Designing a minibinder against a DUF4174 domain protein

The target was a DUF4174 domain-containing protein from Gammaproteobacteria. Its binding site combined a largely hydrophobic N-terminal helix with a patch of charged and aromatic residues drawn from loops, strands and other helices.

Target sequence: MKYLKYLFLLVFSVFSNASESIPLNDLSSLRWENRLIILNKPTDTEHALSLMKNSSEGINDRHIVWFILKESEALTNYSGRLSESFMSNVRQQYQLKNNTVTLIGKDGGIKSQGSTIDVKALFSIIDAMYMRQREVQLKN

Starting binder, 94 residues: SSDLIDSLFFKSEEEKRDFFKNLAKRLFLFLKDNGKIGGKPEDFKKYFQKNPDIAEEVENIIEKKKKEKIEGSGKSKEDVMQEILDEIIKVLSR

The predicted pose of the binder on its target:
């Protein structure tokens, strides 16, 4: 019973945390909860922000948290606080180059990376995932 | 052994823990929401202790799906997670 013994231990950790407003230090706590869009130092921040806000329904429906990482501050739909080290940790973890758009799945893997902000293309990549197709089926 | 499979499937212990924590959470909620267990973590363990045939099927599903991924299915770990959930839920629903 190797896996079940491990699952038994881990289910206790699901219930051991009190709900607290701990600042987000990196992306690890979002793993298996959210898909992520990271826009690192876009050349036109206001355009990037407009695209995220205008797509909010489709973003929320796909459990997407997005981050626009500017030079010294971040814009996001994340509801909590970001730590002072958050931006540097994220850039270092994924070795992000300037003016990149990175899609990260719920498994923490990079699913797409490029320089063009194309929300429809990002949604198409997500919608091809089996977990996403199952999410849609359960709503219907 | 499953240790070798885990080392090929996961890049780190943190990735492995997060994967199985999500699996444990989803299975617990399914059992609770369907009235199979109470709402305490101990109830999850007791369910599988009372149902060793189900426990063995769950072990086999997890191992099978990880081997399939390693053998070149091309599926993401996100998709493997969902396949594991779907198959285990079938077993839990009998």
């Amino acid at each position: 019973m190797k896996y079940l013994k491990y699952l038994f231990l881990l289910v206790f950790s699901v219930f051991s945390n009190a709900s607290e407003s701990i600042p987000l230090n990196d992306l690890s706590s979002l793993r298996w909860e959210n898909r992520l869009i990271i826009l690192n130092k876009p050349t036109d921040t206001e355009h990037a922000l407009s695209l995220m806000k205008n797509s909010s329904e489709g973003i929320n429906d796909r459990h997407i948290v997005w981050f626009i990482l500017k030079e010294s501050e971040a814009l996001t739909n994340y509801s909590g606080r970001l730590s002072e080290s958050f931006m540097s940790n994220v850039r270092q973890q994924y070795q992000l180059k300037n003016n990149t758009v990175t899609l990260i799945g719920k498994d923490g893997g990079i699913k797409s990376q490029g320089s063009t902000i194309d929300v429809k293309a990002l949604f198409s990549i997500i919608d091809a995932m089996y977990m996403r197709q199952r999410e849609v089926q359960l709503k219907n | 052994s499953s240790d070798l499979i885990d080392s090929l499937f996961f890049k780190s212990e943190e990735e492995k823990r997060d994967f199985f924590k999500n699996l444990a959470k989803r299975l617990f909620l399914f059992l609770k929401d369907n009235g199979k267990i109470g709402g305490k973590p101990e109830d999850f363990k007791k369910y599988f202790q009372k149902n060793p045939d189900i426990a063995e099927e769950v072990e086999n599903i997890i191992e099978k799906k990880k081997k399939e991924k390693i053998e070149g299915s091309g599926k993401s770990k996100e998709d493997v997670m969902q396949e594991i959930l779907d198959e285990i839920i079938k077993v839990l629903s009998r």

All structures and binding effects described here were computed, not measured. A script made each variant by changing the current lead, the best binder so far, beginning with the starting design.

1. The Lys77Val, Glu78Val variant was predicted to bind far less well than the current lead. In binder helix 5, Lys77 had rested against target Asp107, while Glu78 had formed a salt bridge with target Arg35 and a hydrogen bond to the backbone of target Lys106. Valine could supply neither of these glutamate bonds, and the variant had no reliable binding pose.

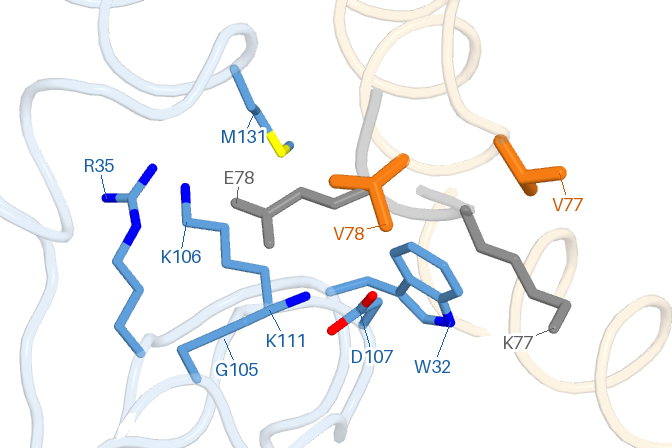
Lys77Val and Glu78Val near target Trp32, Arg35, Lys106 and Asp107, with old side chains gray, new ones orange and target residues blue. Dashes in these pictures mark polar contacts in a single prediction; the description keeps to bonds found in a majority of the models.

2. The expected effect of Glu42Phe with Ile62Trp was much weaker binding. Binder Glu42, in helix 3, had touched target Phe12, and Ile62, in helix 4, had lain against target Tyr3. The new complex could not be modelled with confidence. Tryptophan may have crowded Tyr3, although neither change was tested alone.

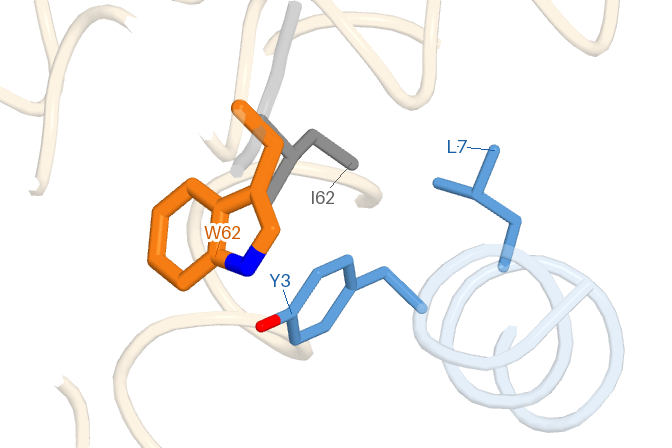
Ile62Trp beside target Tyr3 and Leu7.

3. The modelled interaction suffered severely with Glu78Ile alone, and the binder's placement became uncertain. Isoleucine offered hydrocarbon to target Trp32 and Met131, but could not replace glutamate's bonds to target Arg35 and the Lys106 backbone, suggesting that the carboxylate mattered.

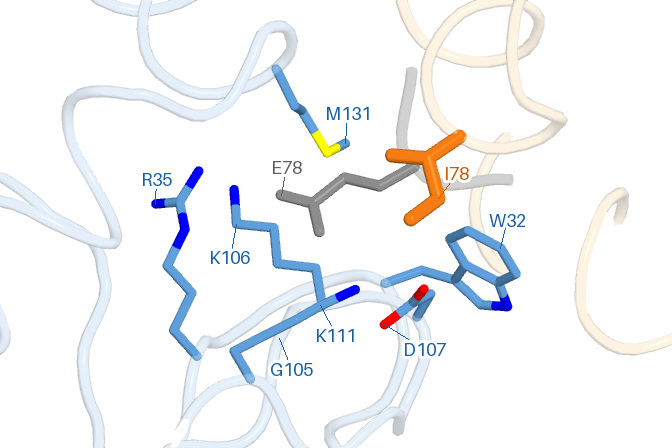
Glu78Ile among target Trp32, Arg35, Lys106 and Met131.

4. Against the current lead, Asn22Arg ranked far lower for predicted binding. The asparagine, in binder helix 2, had leaned on target Trp32, and no dependable pose emerged for arginine. Added positive charge may have been unwelcome beside the binder's own Lys25 and Arg26.

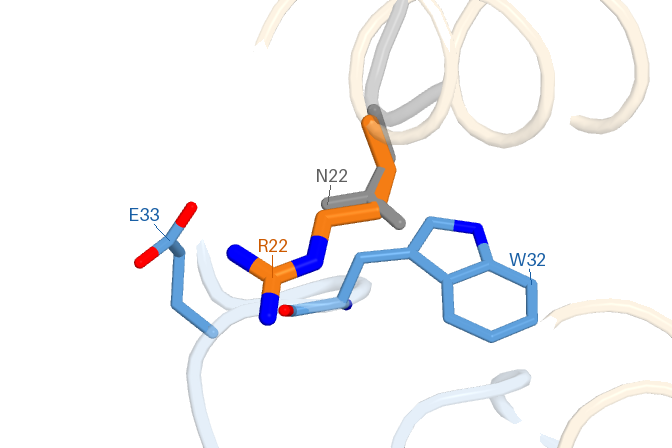
Asn22Arg beside target Trp32 and Glu33.

5. Computed binding of the Met81Tyr, Asp86Pro variant fell far short of the current lead's. In binder helix 5, Met81 had nestled against target Trp32 and Met131, while Asp86 had hydrogen-bonded to target Tyr130 and paired with target Arg134. The new contacts could not be established. Proline may have distorted the helix, or the rigid tyrosine may have fitted poorly.

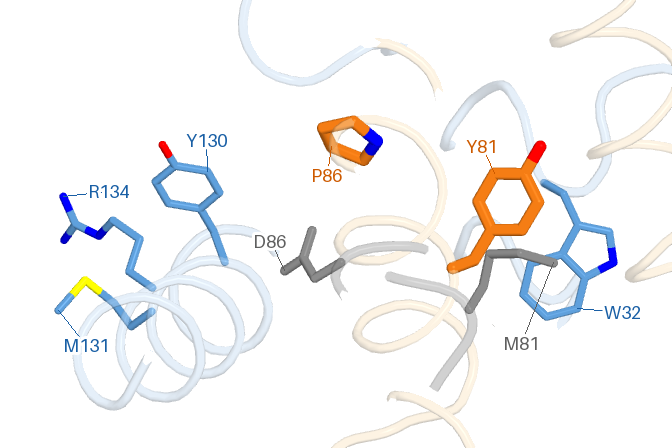
Met81Tyr and Asp86Pro with target Trp32, Tyr130, Met131 and Arg134.

6. The expected effect of Phe28Arg with Glu78Met was a large loss of binding. Binder Phe28, in helix 2, had covered target Val11 and Phe15, a greasy surface ill suited to a charge. Methionine removed the carboxylate at binder position 78 once more. Either change could explain why no trustworthy pose was found.

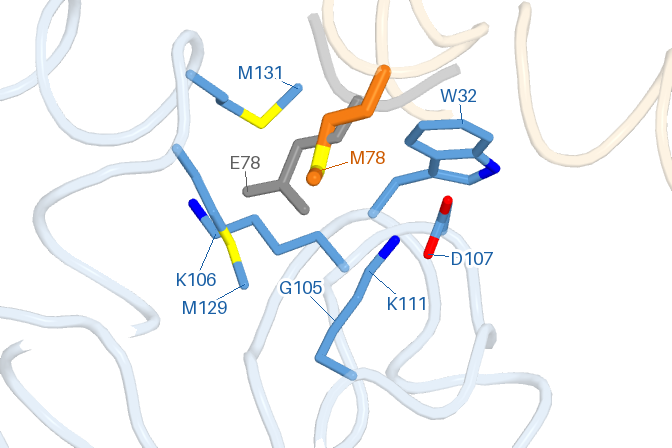
Glu78Met near target Trp32, Lys106, Asp107 and Met131.

7. The predicted interaction suffered greatly with Asp86Ile, leaving the binding geometry in doubt. Isoleucine could maintain neither the hydrogen bond to target Tyr130 nor the salt bridge to target Arg134. This isolated change pointed to another acidic anchor in binder helix 5.

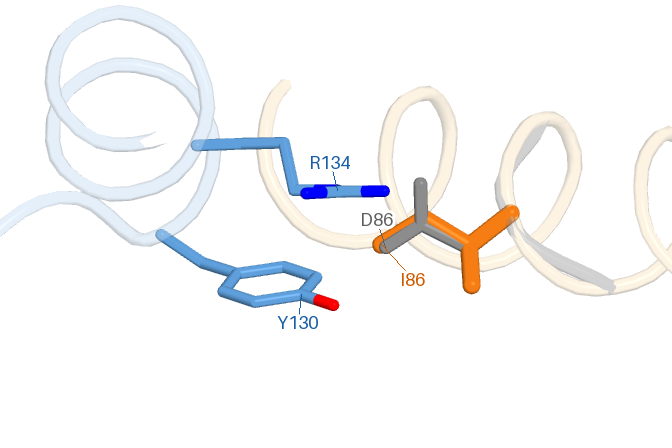
Asp86Ile, overlaid on the earlier design's pose, beside target Tyr130 and Arg134.

8. Compared with the current lead, Ser76Asp ranked higher for predicted binding. The serine, in the binder loop before helix 5, had only grazed target Asp107 and Lys111. Aspartate formed a salt bridge with Lys111, which apparently outweighed the nearby like charge of Asp107. Elsewhere, binder Asp6 gained a hydrogen bond to target Tyr3, and binder Glu78 lost contact with target Trp32. This variant became the current lead.

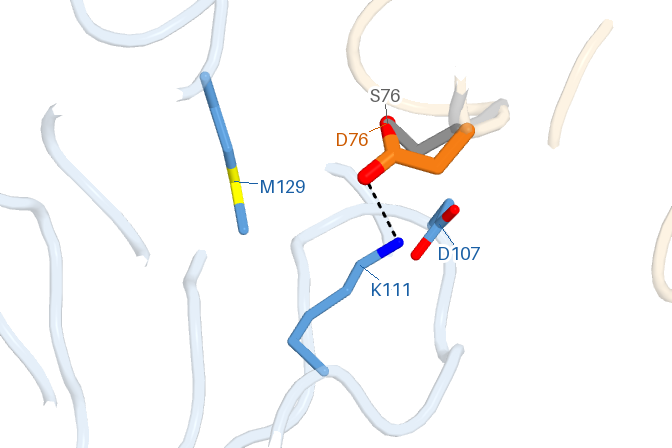
Ser76Asp near target Asp107, Lys111 and Met129.

9. Modelled binding of the Leu27Ala, Glu59Ile variant paralleled that of the current lead. Binder Leu27, in helix 2, had merely brushed target Leu7, and alanine made no lasting contact. In helix 4, Ile59 gave up glutamate's hydrogen bonds to the backbone of target Lys2, Tyr3 and Leu4, but lay against target Lys2, Tyr3 and Tyr6. That packing may have offset losses here and elsewhere. Neither change was kept.

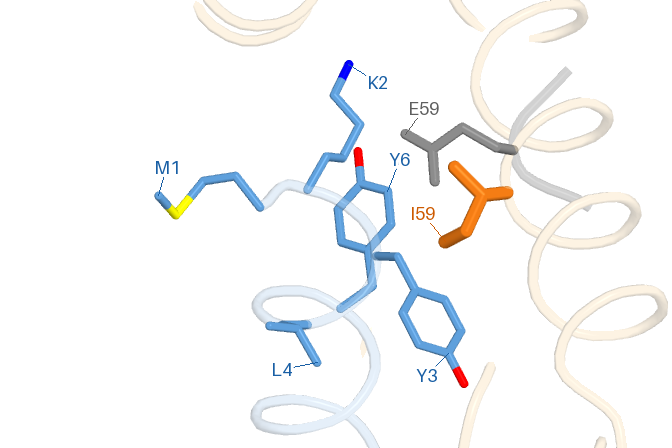
Glu59Ile with target Met1, Lys2, Tyr3, Leu4 and Tyr6.

10. Asp18Leu with Asn22Tyr, both in binder helix 2, was predicted to give stronger binding. Leu18 surrendered a salt bridge with target Arg31 but still rested on that residue, and Tyr22 took over the contact with target Trp32. Binder Glu78 also regained Trp32, and binder Asp79 gained a hydrogen bond to the backbone of target Met131. More nonpolar surface against the arginine's stem and the tryptophan ring plausibly helped, though the separate contributions were unknown. Both changes were carried forward.

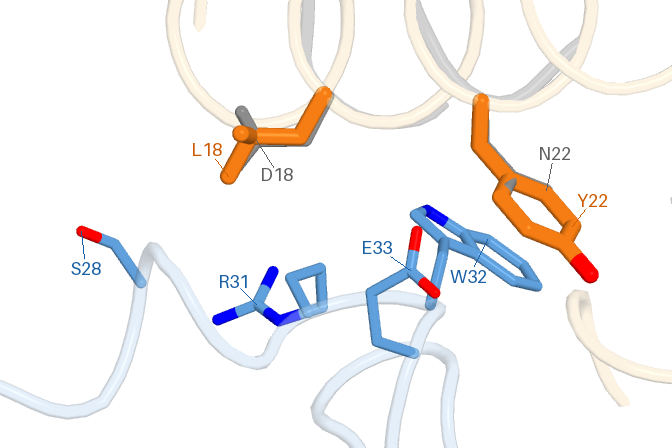
Asp18Leu and Asn22Tyr beside target Ser28, Arg31, Trp32 and Glu33.

11. The computed interaction suffered with Asp6Leu and Met81Val. In binder helix 1, Leu6 lost the salt bridge to target Lys2 and found no replacement partner. Val81 still met target Trp32 and Met131, but binder Phe19 parted from Trp32. The shorter valine may have filled this patch less well than methionine, though its effect was not isolated.

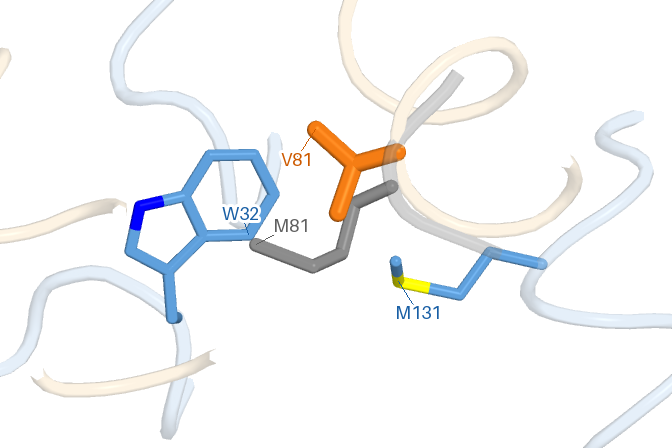
Met81Val beside target Trp32 and Met131.

12. Benchmarked against the current lead, Asp6Arg ranked about equally for predicted binding and was not retained. The salt bridge to target Lys2 disappeared, and arginine made no persistent contact. That bridge therefore seemed dispensable, shifting suspicion in the preceding variant toward Met81Val.

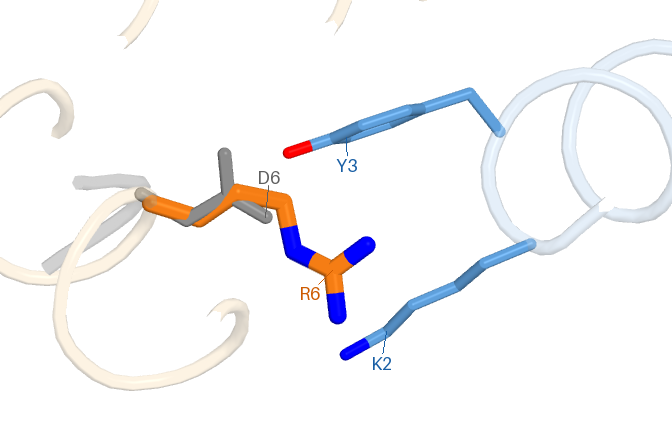
Asp6Arg near target Lys2 and Tyr3.

13. The Ala55Arg variant roughly matched the current lead in modelled binding. The alanine, in binder helix 4, had touched target Met1, and arginine reached target Leu4 as well. The added contact brought no evident advantage, and alanine stayed.

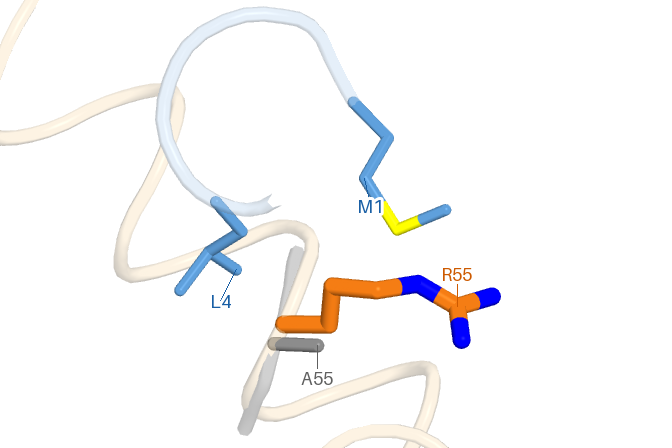
Ala55Arg beside target Met1 and Leu4.

14. Lys45Glu with Lys66Met was expected to strengthen binding. In binder helix 3, Glu45 lay against target Phe8 as lysine had. In helix 4, Met66 kept the packing against target Tyr3 without lysine's hydrogen bond. Binder Glu63 also lost its bond to Tyr3, while binder Asp6 now touched and hydrogen-bonded to that residue. An uncharged neighbor may have suited the ring better, but the gain belonged to the pair, and both changes entered the current lead.

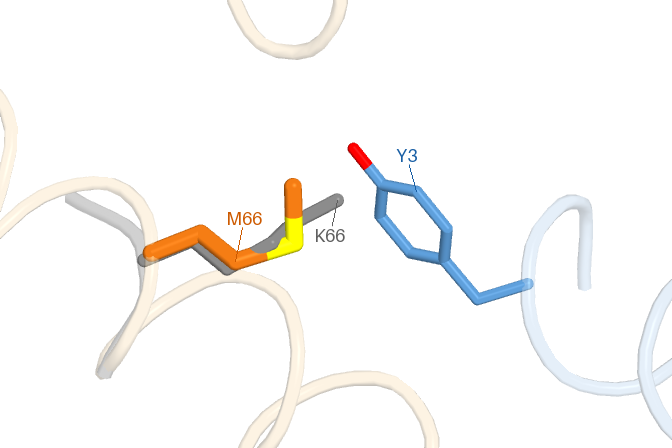
Lys66Met beside target Tyr3.

15. The predicted interaction was essentially unaffected by Glu42Tyr with Glu63Asp. Binder Tyr42 settled against target Phe12, which glutamate only skimmed in the current lead, while position 63 in helix 4 stayed at the fringe of target Tyr3. The aromatic contact yielded no net gain, and neither change was adopted.

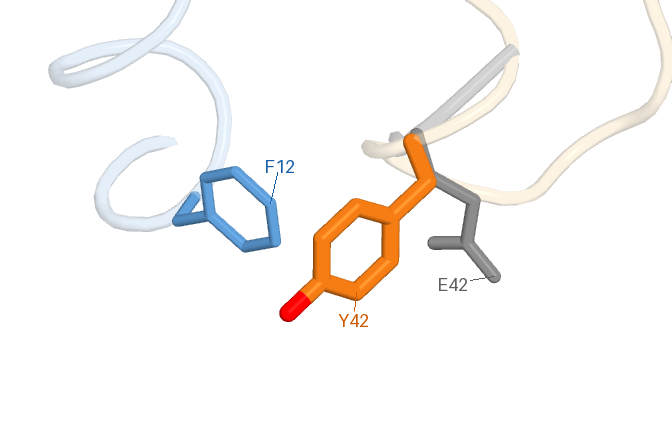
Glu42Tyr beside target Phe12.

16. Set against the current lead, Asp3Thr with Glu59Gln ranked about level for computed binding. Thr3, in the binder's N-terminal loop, lost a salt bridge with target Lys2. Gln59 preserved the hydrogen bonds to the backbone of target Lys2, Tyr3 and Leu4, suggesting that capping this helix needed no negative charge. The current lead was unchanged.

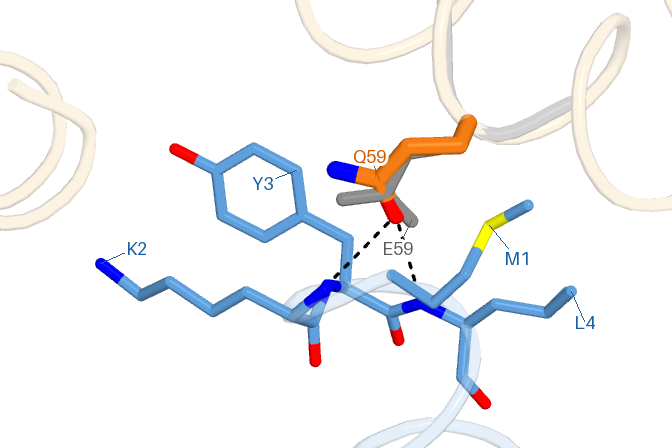
Glu59Gln with target Met1, Lys2, Tyr3 and Leu4.

17. Predicted binding of the Leu29Gln, Met66Gly variant underperformed that of the current lead. Binder Leu29, in helix 2, had met target Phe15, and Met66 had flanked target Tyr3. Neither replacement held a stable contact. Lost hydrophobic packing was a plausible cause, and glycine may also have loosened binder helix 4.

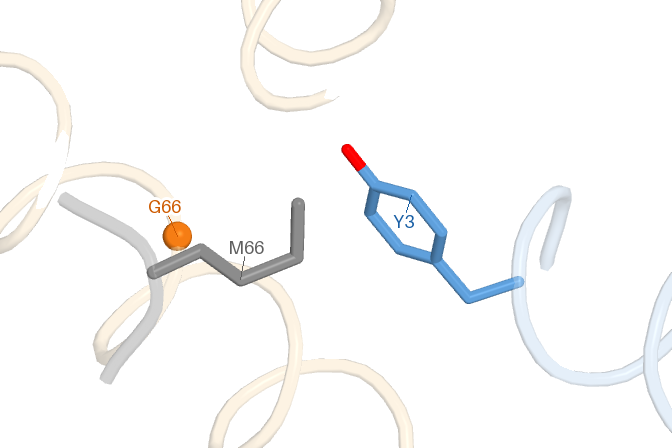
Met66Gly beside target Tyr3.

The best design was variant 14, which carried Asp18Leu, Asn22Tyr, Lys45Glu, Lys66Met and Ser76Asp. It was predicted to bind far better than the starting design, and its interface was modelled with confidence.

Final binder: SSDLIDSLFFKSEEEKRLFFKYLAKRLFLFLKDNGKIGGKPEDFEKYFQKNPDIAEEVENIIEKKMKEKIEGSGKDKEDVMQEILDEIIKVLSR

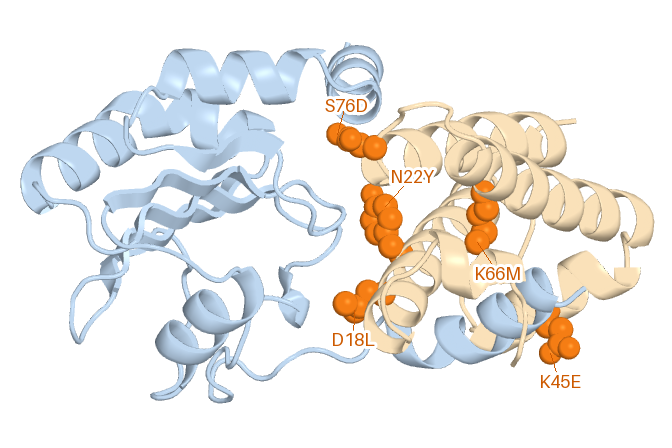
The whole final complex, with the target pale blue, the binder pale orange and side chains that differ from the start as orange spheres.

The predictions favored a binder that met the target's basic residues with carboxylates: binder Asp76 for target Lys111, Glu78 for target Arg35 and the Lys106 backbone, and Asp86 for target Arg134 and Tyr130. Alongside these, they favored nonpolar or aromatic packing, with binder Leu18 on target Arg31 and binder Tyr22 and Met81 on target Trp32.

Along the target's N-terminal helix, the favored surface was mostly hydrophobic. It included binder Phe20, Phe28, Leu29, Phe44 and Phe48, with Ile62 and Met66 around target Tyr3, although none of these was probed alone. Salt bridges to target Lys2 appeared optional, and binder positions 55 and 59 tolerated the alternatives tried.

The clearest changes to avoid were hydrophobic replacements at binder positions 78 and 86 and arginine at 22. On the weaker evidence of paired changes, the predictions also disfavored charge or polarity at 28 and 29, tryptophan at 62, glycine at 66, and tyrosine or valine at 81.